We began with a 72-residue minibinder modelled against the conjugative transposon protein TraN from Flavobacteriaceae.

The target: MKKYINILTLIIVSVSMNGQTTNILDTIYANDTKNVALFFPEPIRQGITGLENFVFTYNREKEQYFGLLQAKQGKESNLLVININGAIFSYIVRYKAQLSKLNYFIPMTSSIGNEKPKVKDSIRLKLLKKRLITVRIIIKNSALIFSIEDNI

The starting binder: SIFKEFQELQDDMNDFFKERNKKGGYELDDEEQQKRFNELQERMYGFDPEEQQILMQFNSEEDYKKYLESQK

Co-folded model of the target and the binder:
């Protein structure tokens, strides 16, 4: 009993450390010969891919529960999807020539945020975007400073 | 027309998910839901993948045809 508790504690601490510093995102595979359909629990409000070799297509004018993902061979990226109820879904997307899964039924429990959009949530989202922009500026400025030092 | 057929598919998909969500996702027999969805998937994959990507973006057949003309 005590030996198993210590093992469980070690495993729990390891998982907690990983869960505190990084979220392991599920991976969706796509290619350029088939559409991979993602079916969300609510209609899609917005979908964004991180790189141009991934195309996520959804109807922007008519509410639709599903979007279509295609990929060209290239670097791994991400997909961010927001439902009309404010639920947020985030995935790693990767090219794979042979697909074993063409349909992904997305449960609400996969959401990394599940609050409905409100004025306060809109303000939170704007503040989050501000913080992300600030982090990008800091990183960019650090890279610029390094580049200037090398050239001088 | 291919546009009308895709619009009907989109509407049927929406109706399926609206009905499923309205009833808590499992108010219907899972076997009935699966059969209905399999039929919708067969219709969806009957379209060319590139056509699906284009058709998904339009809700007016006139706009769809204008887009096709602009790509020539």
């Amino acid at each position: 009993m005590k030996k198993y508790i210590n093992i469980l504690t070690l495993i729990i601490v390891s998982v907690s450390m990983n869960g505190q510093t990084t979220n392991i995102l599920d991976t969706i595979y796509a290619n350029d010969t088939k559409n991979v359909a993602l079916f969300f629990p609510e209609p899609i409000r917005q979908g964004i891919t991180g790189l141009e070799n991934f195309v996520f297509t959804y109807n922007r004018e008519k509410e639709q529960y599903f979007g279509l993902l295609q990929a060209k061979q290239g670097k791994e990226s991400n997909l961010l999807v927001i439902n009309i109820n404010g639920a947020i879904f985030s995935y790693i997307v990767r090219y794979k020539a042979q697909l074993s899964k063409l349909n992904y039924f997305i449960p609400m429990t996969s959401s990394i945020g599940n609050e409905k959009p409100k004025v306060k949530d809109s303000i939170r989202l704007k503040l989050l975007k501000k913080r992300l922009i600030t982090v990008r500026i800091i990183i960019k400025n650090s890279a610029l400073i390094f580049s200037i030092e090398d050239n001088i | 027309s291919i546009f009308k057929e895709f619009q009907e598919l989109q509407d049927d998909m929406n109706d399926f998910f609206k009905e499923r969500n309205k009833k808590g996702g499992y108010e219907l027999d899972d076997e009935e839901q699966q059969k209905r969805f399999n039929e919708l998937q067969e219709r969806m994959y009957g379209f060319d993948p590139e056509e699906q990507q284009i058709l998904m973006q339009f809700n007016s057949e006139e706009d769809y045809k204008k887009y096709l003309e602009s790509q020539k």

Every structure and binding effect here was computed, and none was measured.

Three binder helices lay against the target's strands and loops. From the first two, M13, F17, F37 and M44 covered an aromatic patch formed by target F39, F66 and F105. Beside it, binder D11 made a salt bridge with target K62. From the third helix, M56 nestled among target T57, Y58, N59, F66 and L68, while its polar neighbours hydrogen-bonded to target N35.

## Mutant 1: F37G, M44S, Y45D

All three mutations fell in helix 2. Binder F37 had rested on target F39 and F105, M44 on target F39 and F66, and Y45 had hydrogen-bonded to target N103 and the L102 backbone. Predicted affinity was far lower. No reliable pose emerged, so the new contacts were unknown. Stripping large side chains from the aromatic patch probably cost hydrophobic burial, although no single mutation could be blamed.

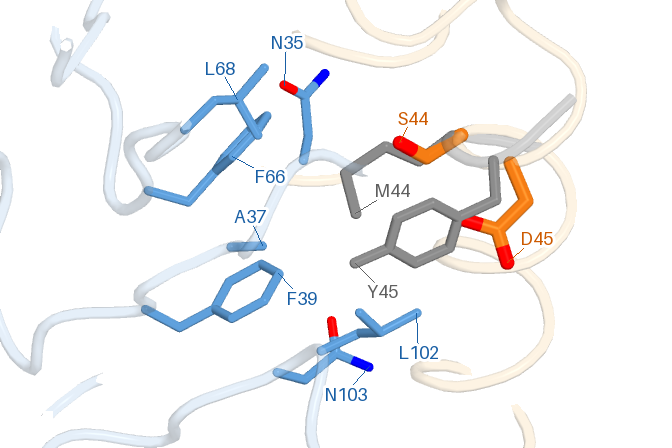
Y45D and M44S are laid onto the earlier pose near target F39, F66, L102 and N103, with old side chains gray, new ones orange and target residues blue. Each close-up shows one of several predicted models, with close polar atoms joined by dashes; the text counts only contacts that most of the models share.

## Mutant 2: Q10I, Y45N

In helix 1, Q10I replaced a glutamine lying against target Q64, while Y45N shortened the residue bonded to target L102 and N103. By the score, this mutant was level with the start, which we kept. I10 touched target Q64 and F66, and N45 had no lasting contact. The tyrosine's hydrogen bonds therefore seemed dispensable, unless the isoleucine made up for them.

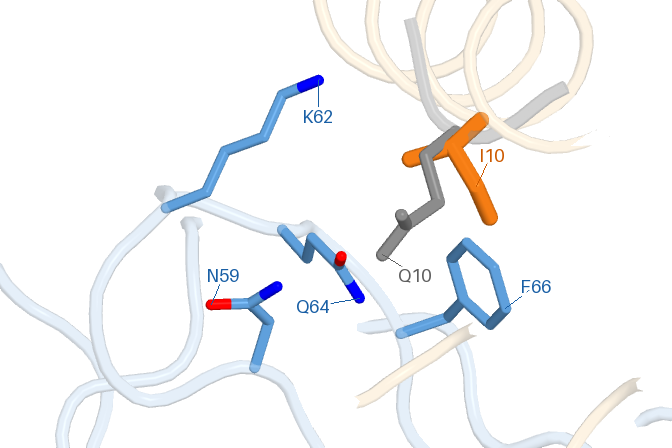
Q10I is shown with target N59, K62, Q64 and F66.

## Mutant 3: Q53L, N59H

Binder Q53, in helix 3, had hydrogen-bonded to target N35 and T57, and the binder's loop residue N59 to the target's own N59. With both replaced, the modelled interface deteriorated. The pose was too uncertain to read. A leucine side chain cannot make glutamine's hydrogen bonds, which offered one explanation, but the histidine may have contributed.

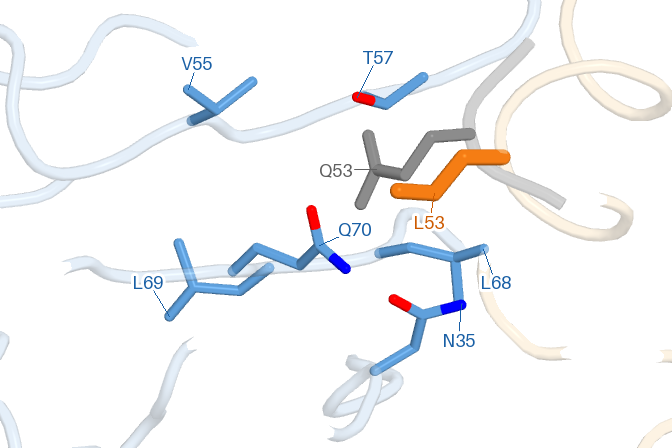
Q53L is shown among target N35, T57, L68 and Q70.

## Mutant 4: K18W

Here tryptophan replaced a helix 1 lysine that had leaned on target Y65. The mutant was inferior by the score, so the starting design stayed. It could not be placed on the target with confidence. Perhaps a broad, rigid ring fitted poorly where a flexible, charged chain had lain along the tyrosine.

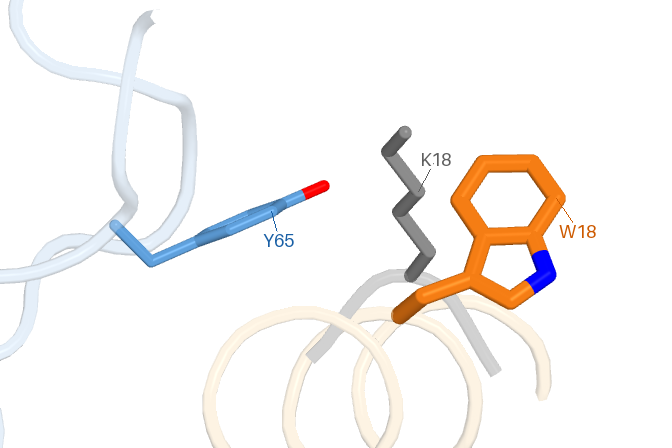
K18W is shown beside target Y65.

## Mutant 5: F17M

One position earlier, binder F17 had sat among target F39, Y65 and F105. With methionine there, predicted affinity was higher, and this became the best design so far. M17 kept the same partners. In addition, binder N14 bonded to the target Y65 backbone, binder F16 reached target F105, and binder F37 reached target N103. The flexible but still hydrophobic side chain plausibly let its neighbours settle closer.

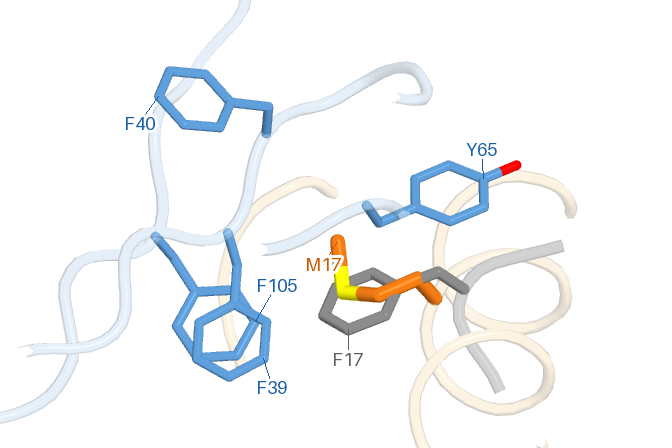
F17M is shown with target F39, F40, Y65 and F105.

## Mutant 6: F37V, Y45F

With M17 carried forward, two helix 2 residues changed. F37 had touched target F39, N103 and F105, while Y45 had lain on target L102 and bonded to N103. The modelled interface deteriorated sharply. V37 reached only target F105, whereas F45 still lay against target L102 and N103. Since Y45N had been tolerated earlier, losing the ring at binder position 37 was the likelier cause, though it was not tested alone.

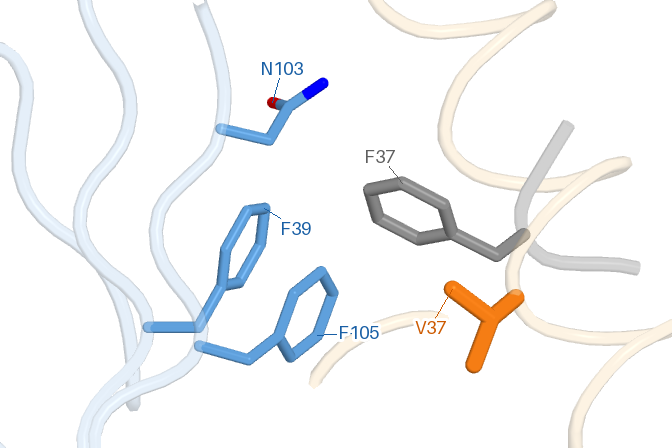
F37V is shown against target F39, N103 and F105.

## Mutant 7: Q10V, L28P, Q41E

Before these mutations, binder Q10 had bonded to target Q64, loop residue L28 had rested on target F105, and Q41 in helix 2 had only grazed target N103. Predicted affinity was essentially unchanged, and none was kept. V10 touched target Q64 and F66, E41 hydrogen-bonded to target N103, and P28 held no stable contact. The changes may have been individually mild, or they may have cancelled out.

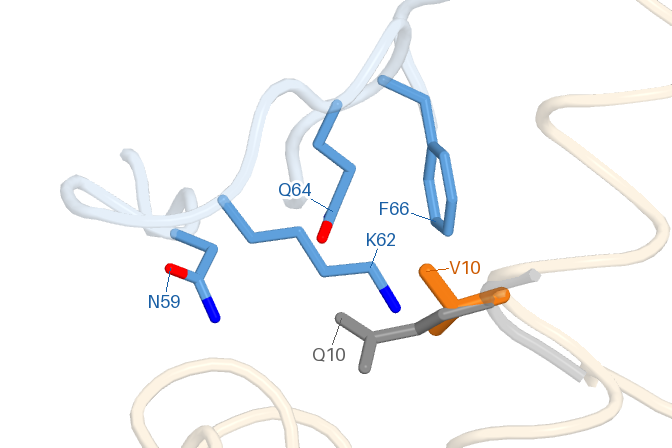
Q10V is shown near target N59, K62, Q64 and F66.

## Mutant 8: Q10A, Q52M

Two binder glutamines were replaced: Q10, bonded to target Q64, and Q52 in helix 3, bonded to target N35. The modelled interface neither improved nor deteriorated appreciably, so the F17M design stood. A10 now met target F66, and M52 lay on target L68. Nonpolar contact may have roughly repaid the lost hydrogen bonds.

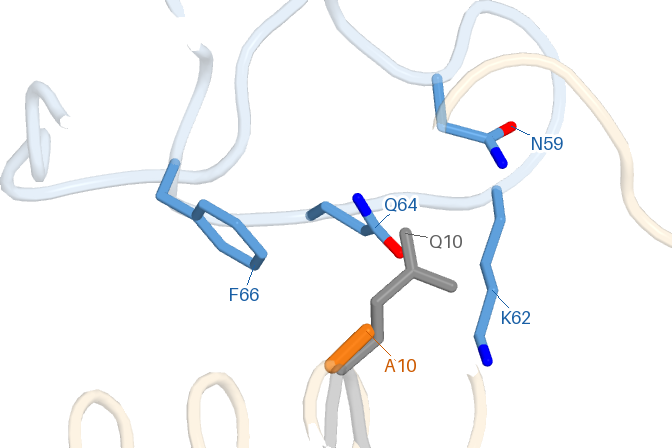
Q10A is shown with target N59, K62, Q64 and F66.

## Mutant 9: Q10N, N14G

This pair changed binder Q10, the partner of target Q64, together with N14, which had hydrogen-bonded to the backbone of target E63 and Y65. The result was far inferior by the score. N10 touched target F66, G14 scarcely reached target Y65, and binder M17 lost target F39. Position 10 had accepted several residues, so suspicion fell on the glycine, which has no side chain to hold the target loop and tends to destabilize helices.

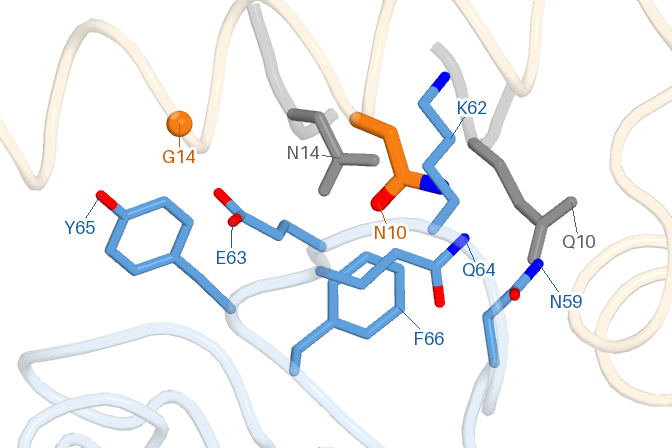
N14G and Q10N are shown along target K62, E63, Q64, Y65 and F66.

## Mutant 10: L28T

A single mutation put threonine in place of the binder loop leucine that had touched target F105. Predicted affinity was much lower. T28 made no persistent contact, and the backbone of binder M56 lost its hydrogen bond to target N59. The contacts did not really explain so large a drop, because proline at this position had also let go of the target in a mutant that held level.

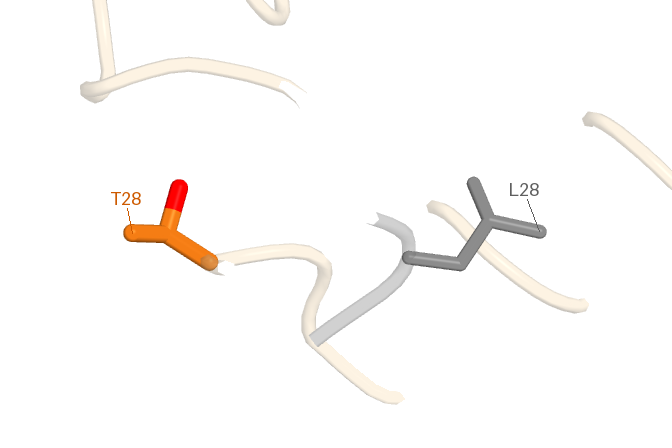
L28T is shown with the old binder laid onto the new pose and no target residue near enough to draw.

## Mutant 11: N14R, P49A

Binder N14 had held the backbone of target E63 and Y65. In helix 3, P49 had touched target K34 and bonded through its backbone to target N35. The modelled interface improved, and both mutations joined the best design so far. R14 kept the bond to target E63 and lay along Y65, while A49 kept the backbone bond. Binder Q10 now bonded to target Q64 through its backbone instead. These contacts gave no clear reason for the gain, and either mutation could have supplied it.

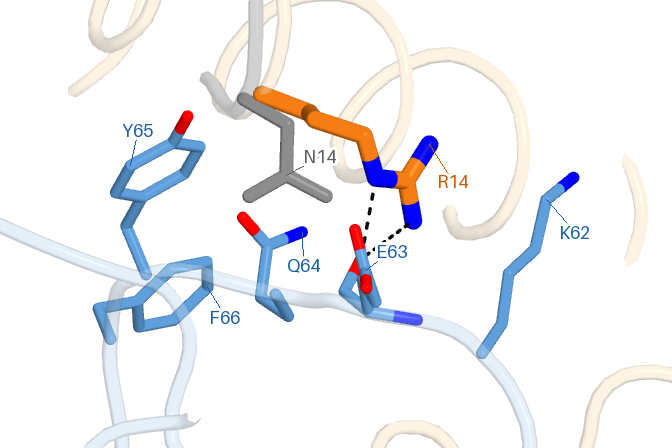
N14R is shown beside target K62, E63, Q64, Y65 and F66.

## Mutant 12: R20L, N21L

Leucines replaced two residues late in helix 1: R20, which had lain on target F105, and N21, which had bonded to the target P41 backbone. By the score there was little to choose, and the mutant was set aside. L20 lost regular contact, but L21 rested on target P41 and Y65, and binder Y26 bonded to the backbone of target F39 and F40. Gains and losses apparently balanced.

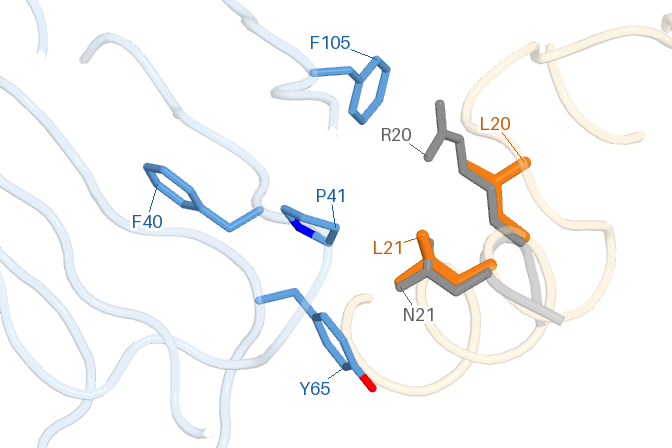
N21L and R20L are shown with target F40, P41, Y65 and F105.

## Mutant 13: K18R, Y26S, E50D

Of these binder residues, only K18 had kept a consistent contact, with target Y65. Y26 lay in a loop and E50 in helix 3. Predicted affinity was higher, and all three mutations were carried forward. R18 stayed on target Y65 and added a salt bridge to E63, S26 remained free, and D50 brushed target Q70. Nearby, binder A49 met target K34, and binder Q53 bonded to the target L68 backbone. The charge pair or a better seated helix 3 might have helped, but this mutant could not separate them.

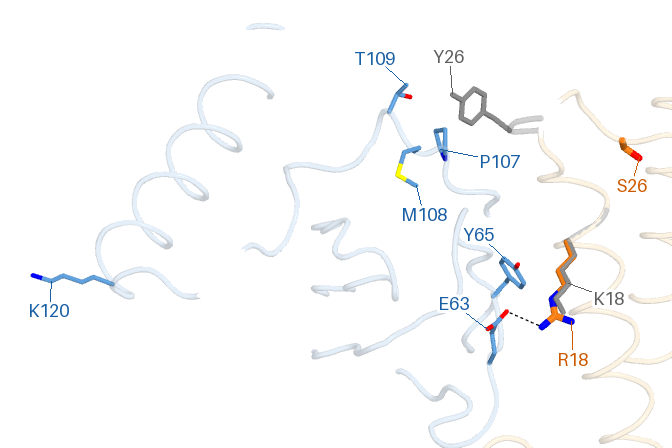
K18R and Y26S are shown with target residues including E63, Y65, P107 and M108.

## Mutant 14: N21L, L28P, D29E

Binder N21 had bonded to the target P41 backbone, while loop residues L28 and D29 had no regular partner in this design. The modelled interface fared about the same, and the best design so far was unchanged. L21 again lay on target P41 and Y65, and the two loop residues remained unengaged. Position 21 seemed able to trade a hydrogen bond for nonpolar contact.

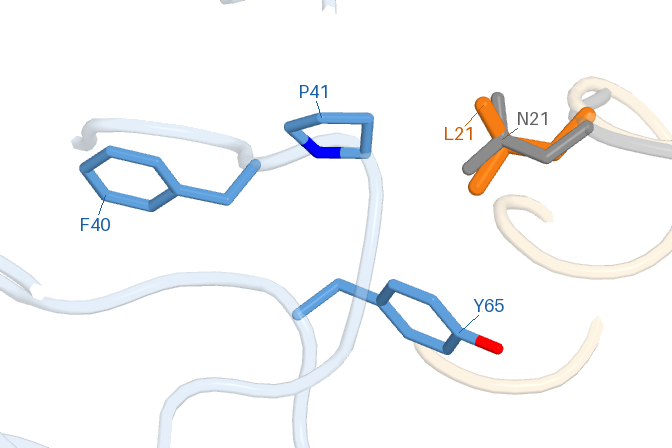
N21L is shown near target F40, P41 and Y65.

## Mutant 15: R14N, E19D

R14N restored asparagine where arginine had bonded to the target E63 backbone and touched Y65. E19D shortened a helix 1 residue with no stable target contact. This mutant was superior by the score and became the best design so far. N14 bonded to target Q64 and the backbone of E63 and Y65, and binder Q7 bonded to target K62. D19 still had no partner. The compact amide may have matched this loop more closely, although an indirect effect of D19 could not be excluded.

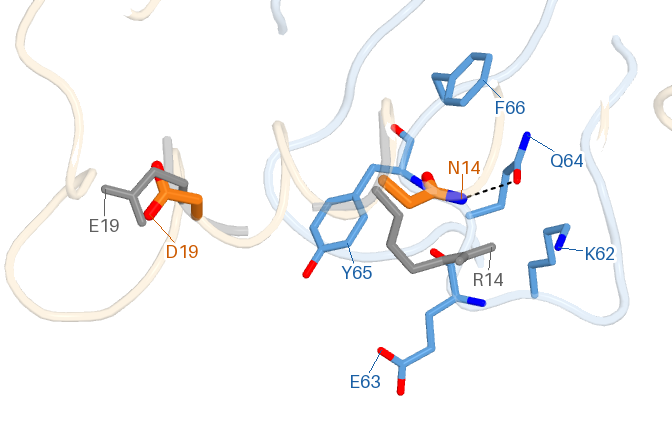
R14N and E19D are shown with target K62, E63, Q64, Y65 and F66.

## Mutant 16: M17R

Arginine replaced the binder methionine lying among target F39, Y65 and F105. Predicted affinity was far lower. Yet R17 kept those partners, touched target P41 and hydrogen-bonded to the target F40 backbone. The likely penalty was burying a charge among aromatic rings with no acidic partner, a cost that extra contacts need not repay.

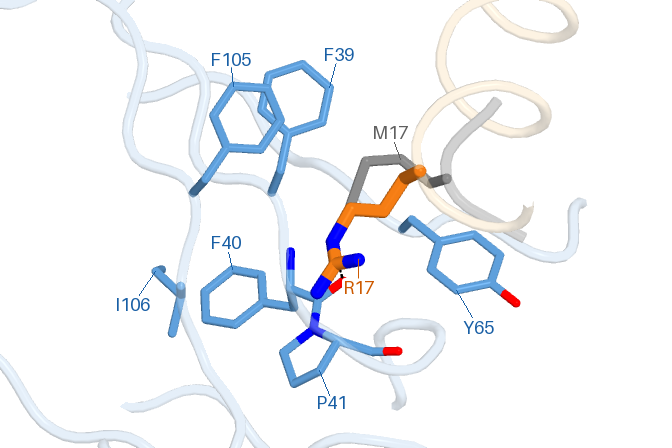
M17R is shown among target F39, F40, P41, Y65 and F105.

## Mutant 17: R18K

Lysine returned where binder R18 had paired with target E63 and lain on Y65. The two designs were comparable by the score, and arginine stayed. K18 still touched target Y65 but made no salt bridge. That suggested the bridge mattered little, and that K18R alone probably did not explain the gain in mutant 13.

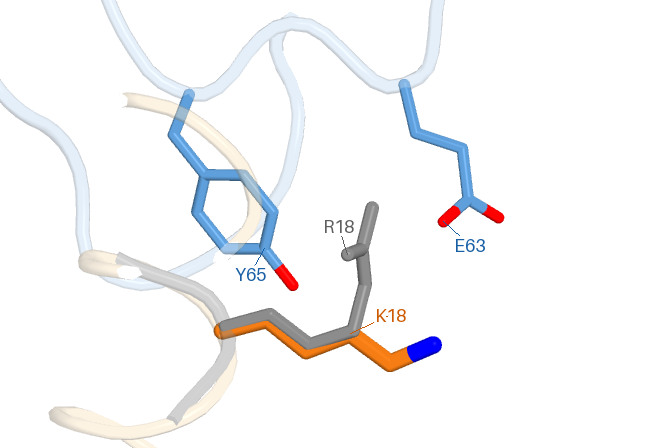
R18K is shown beside target E63 and Y65.

## What the predictions favored

The overall best was mutant 15: SIFKEFQELQDDMNDFMRDRNKKGGSELDDEEQQKRFNELQERMYGFDADEQQILMQFNSEEDYKKYLESQK

It differed from the start by F17M, K18R, E19D, Y26S, P49A and E50D. Its predicted affinity was far higher than the starting design's, and its interface was modelled with confidence.

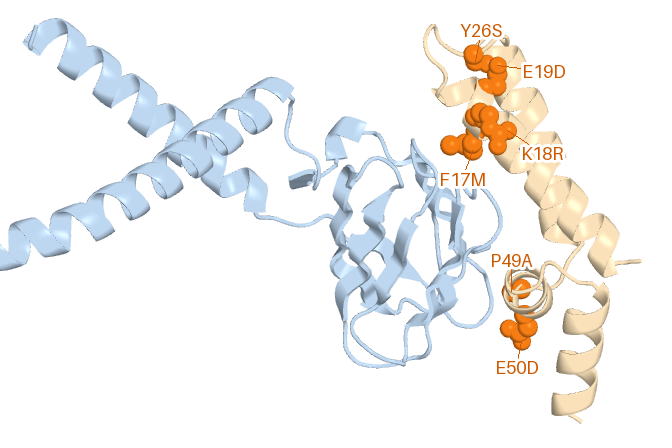
The whole final complex is shown with the target pale blue, the binder pale orange and the side chains that differ from the start as orange spheres.

The predictions favored a hydrophobic centre, with binder M13, M17, F37 and M44 covering target F39, F66 and F105, and binder M56 lying alongside. Methionine at position 17 was the only improvement traced to a single mutation. Position 37 appeared to need its large ring, although it was only ever changed with other residues.

Around that centre, they favored polar side chains that matched the target's loops and adjoining strands: binder N14 against the backbone of target E63 and Y65, binder Q53 between target N35 and T57, and lysine or arginine at binder position 18 along target Y65. The salt bridge from binder D11 to target K62 persisted but was never tested. Binder positions 10, 21, 45 and 52 looked more forgiving.

The changes to avoid in the binder, by these predictions, were arginine at 17, tryptophan at 18 and, for unclear reasons, threonine at 28. With less certainty, they also argued against glycine at 14, a small side chain at 37 and leucine at 53.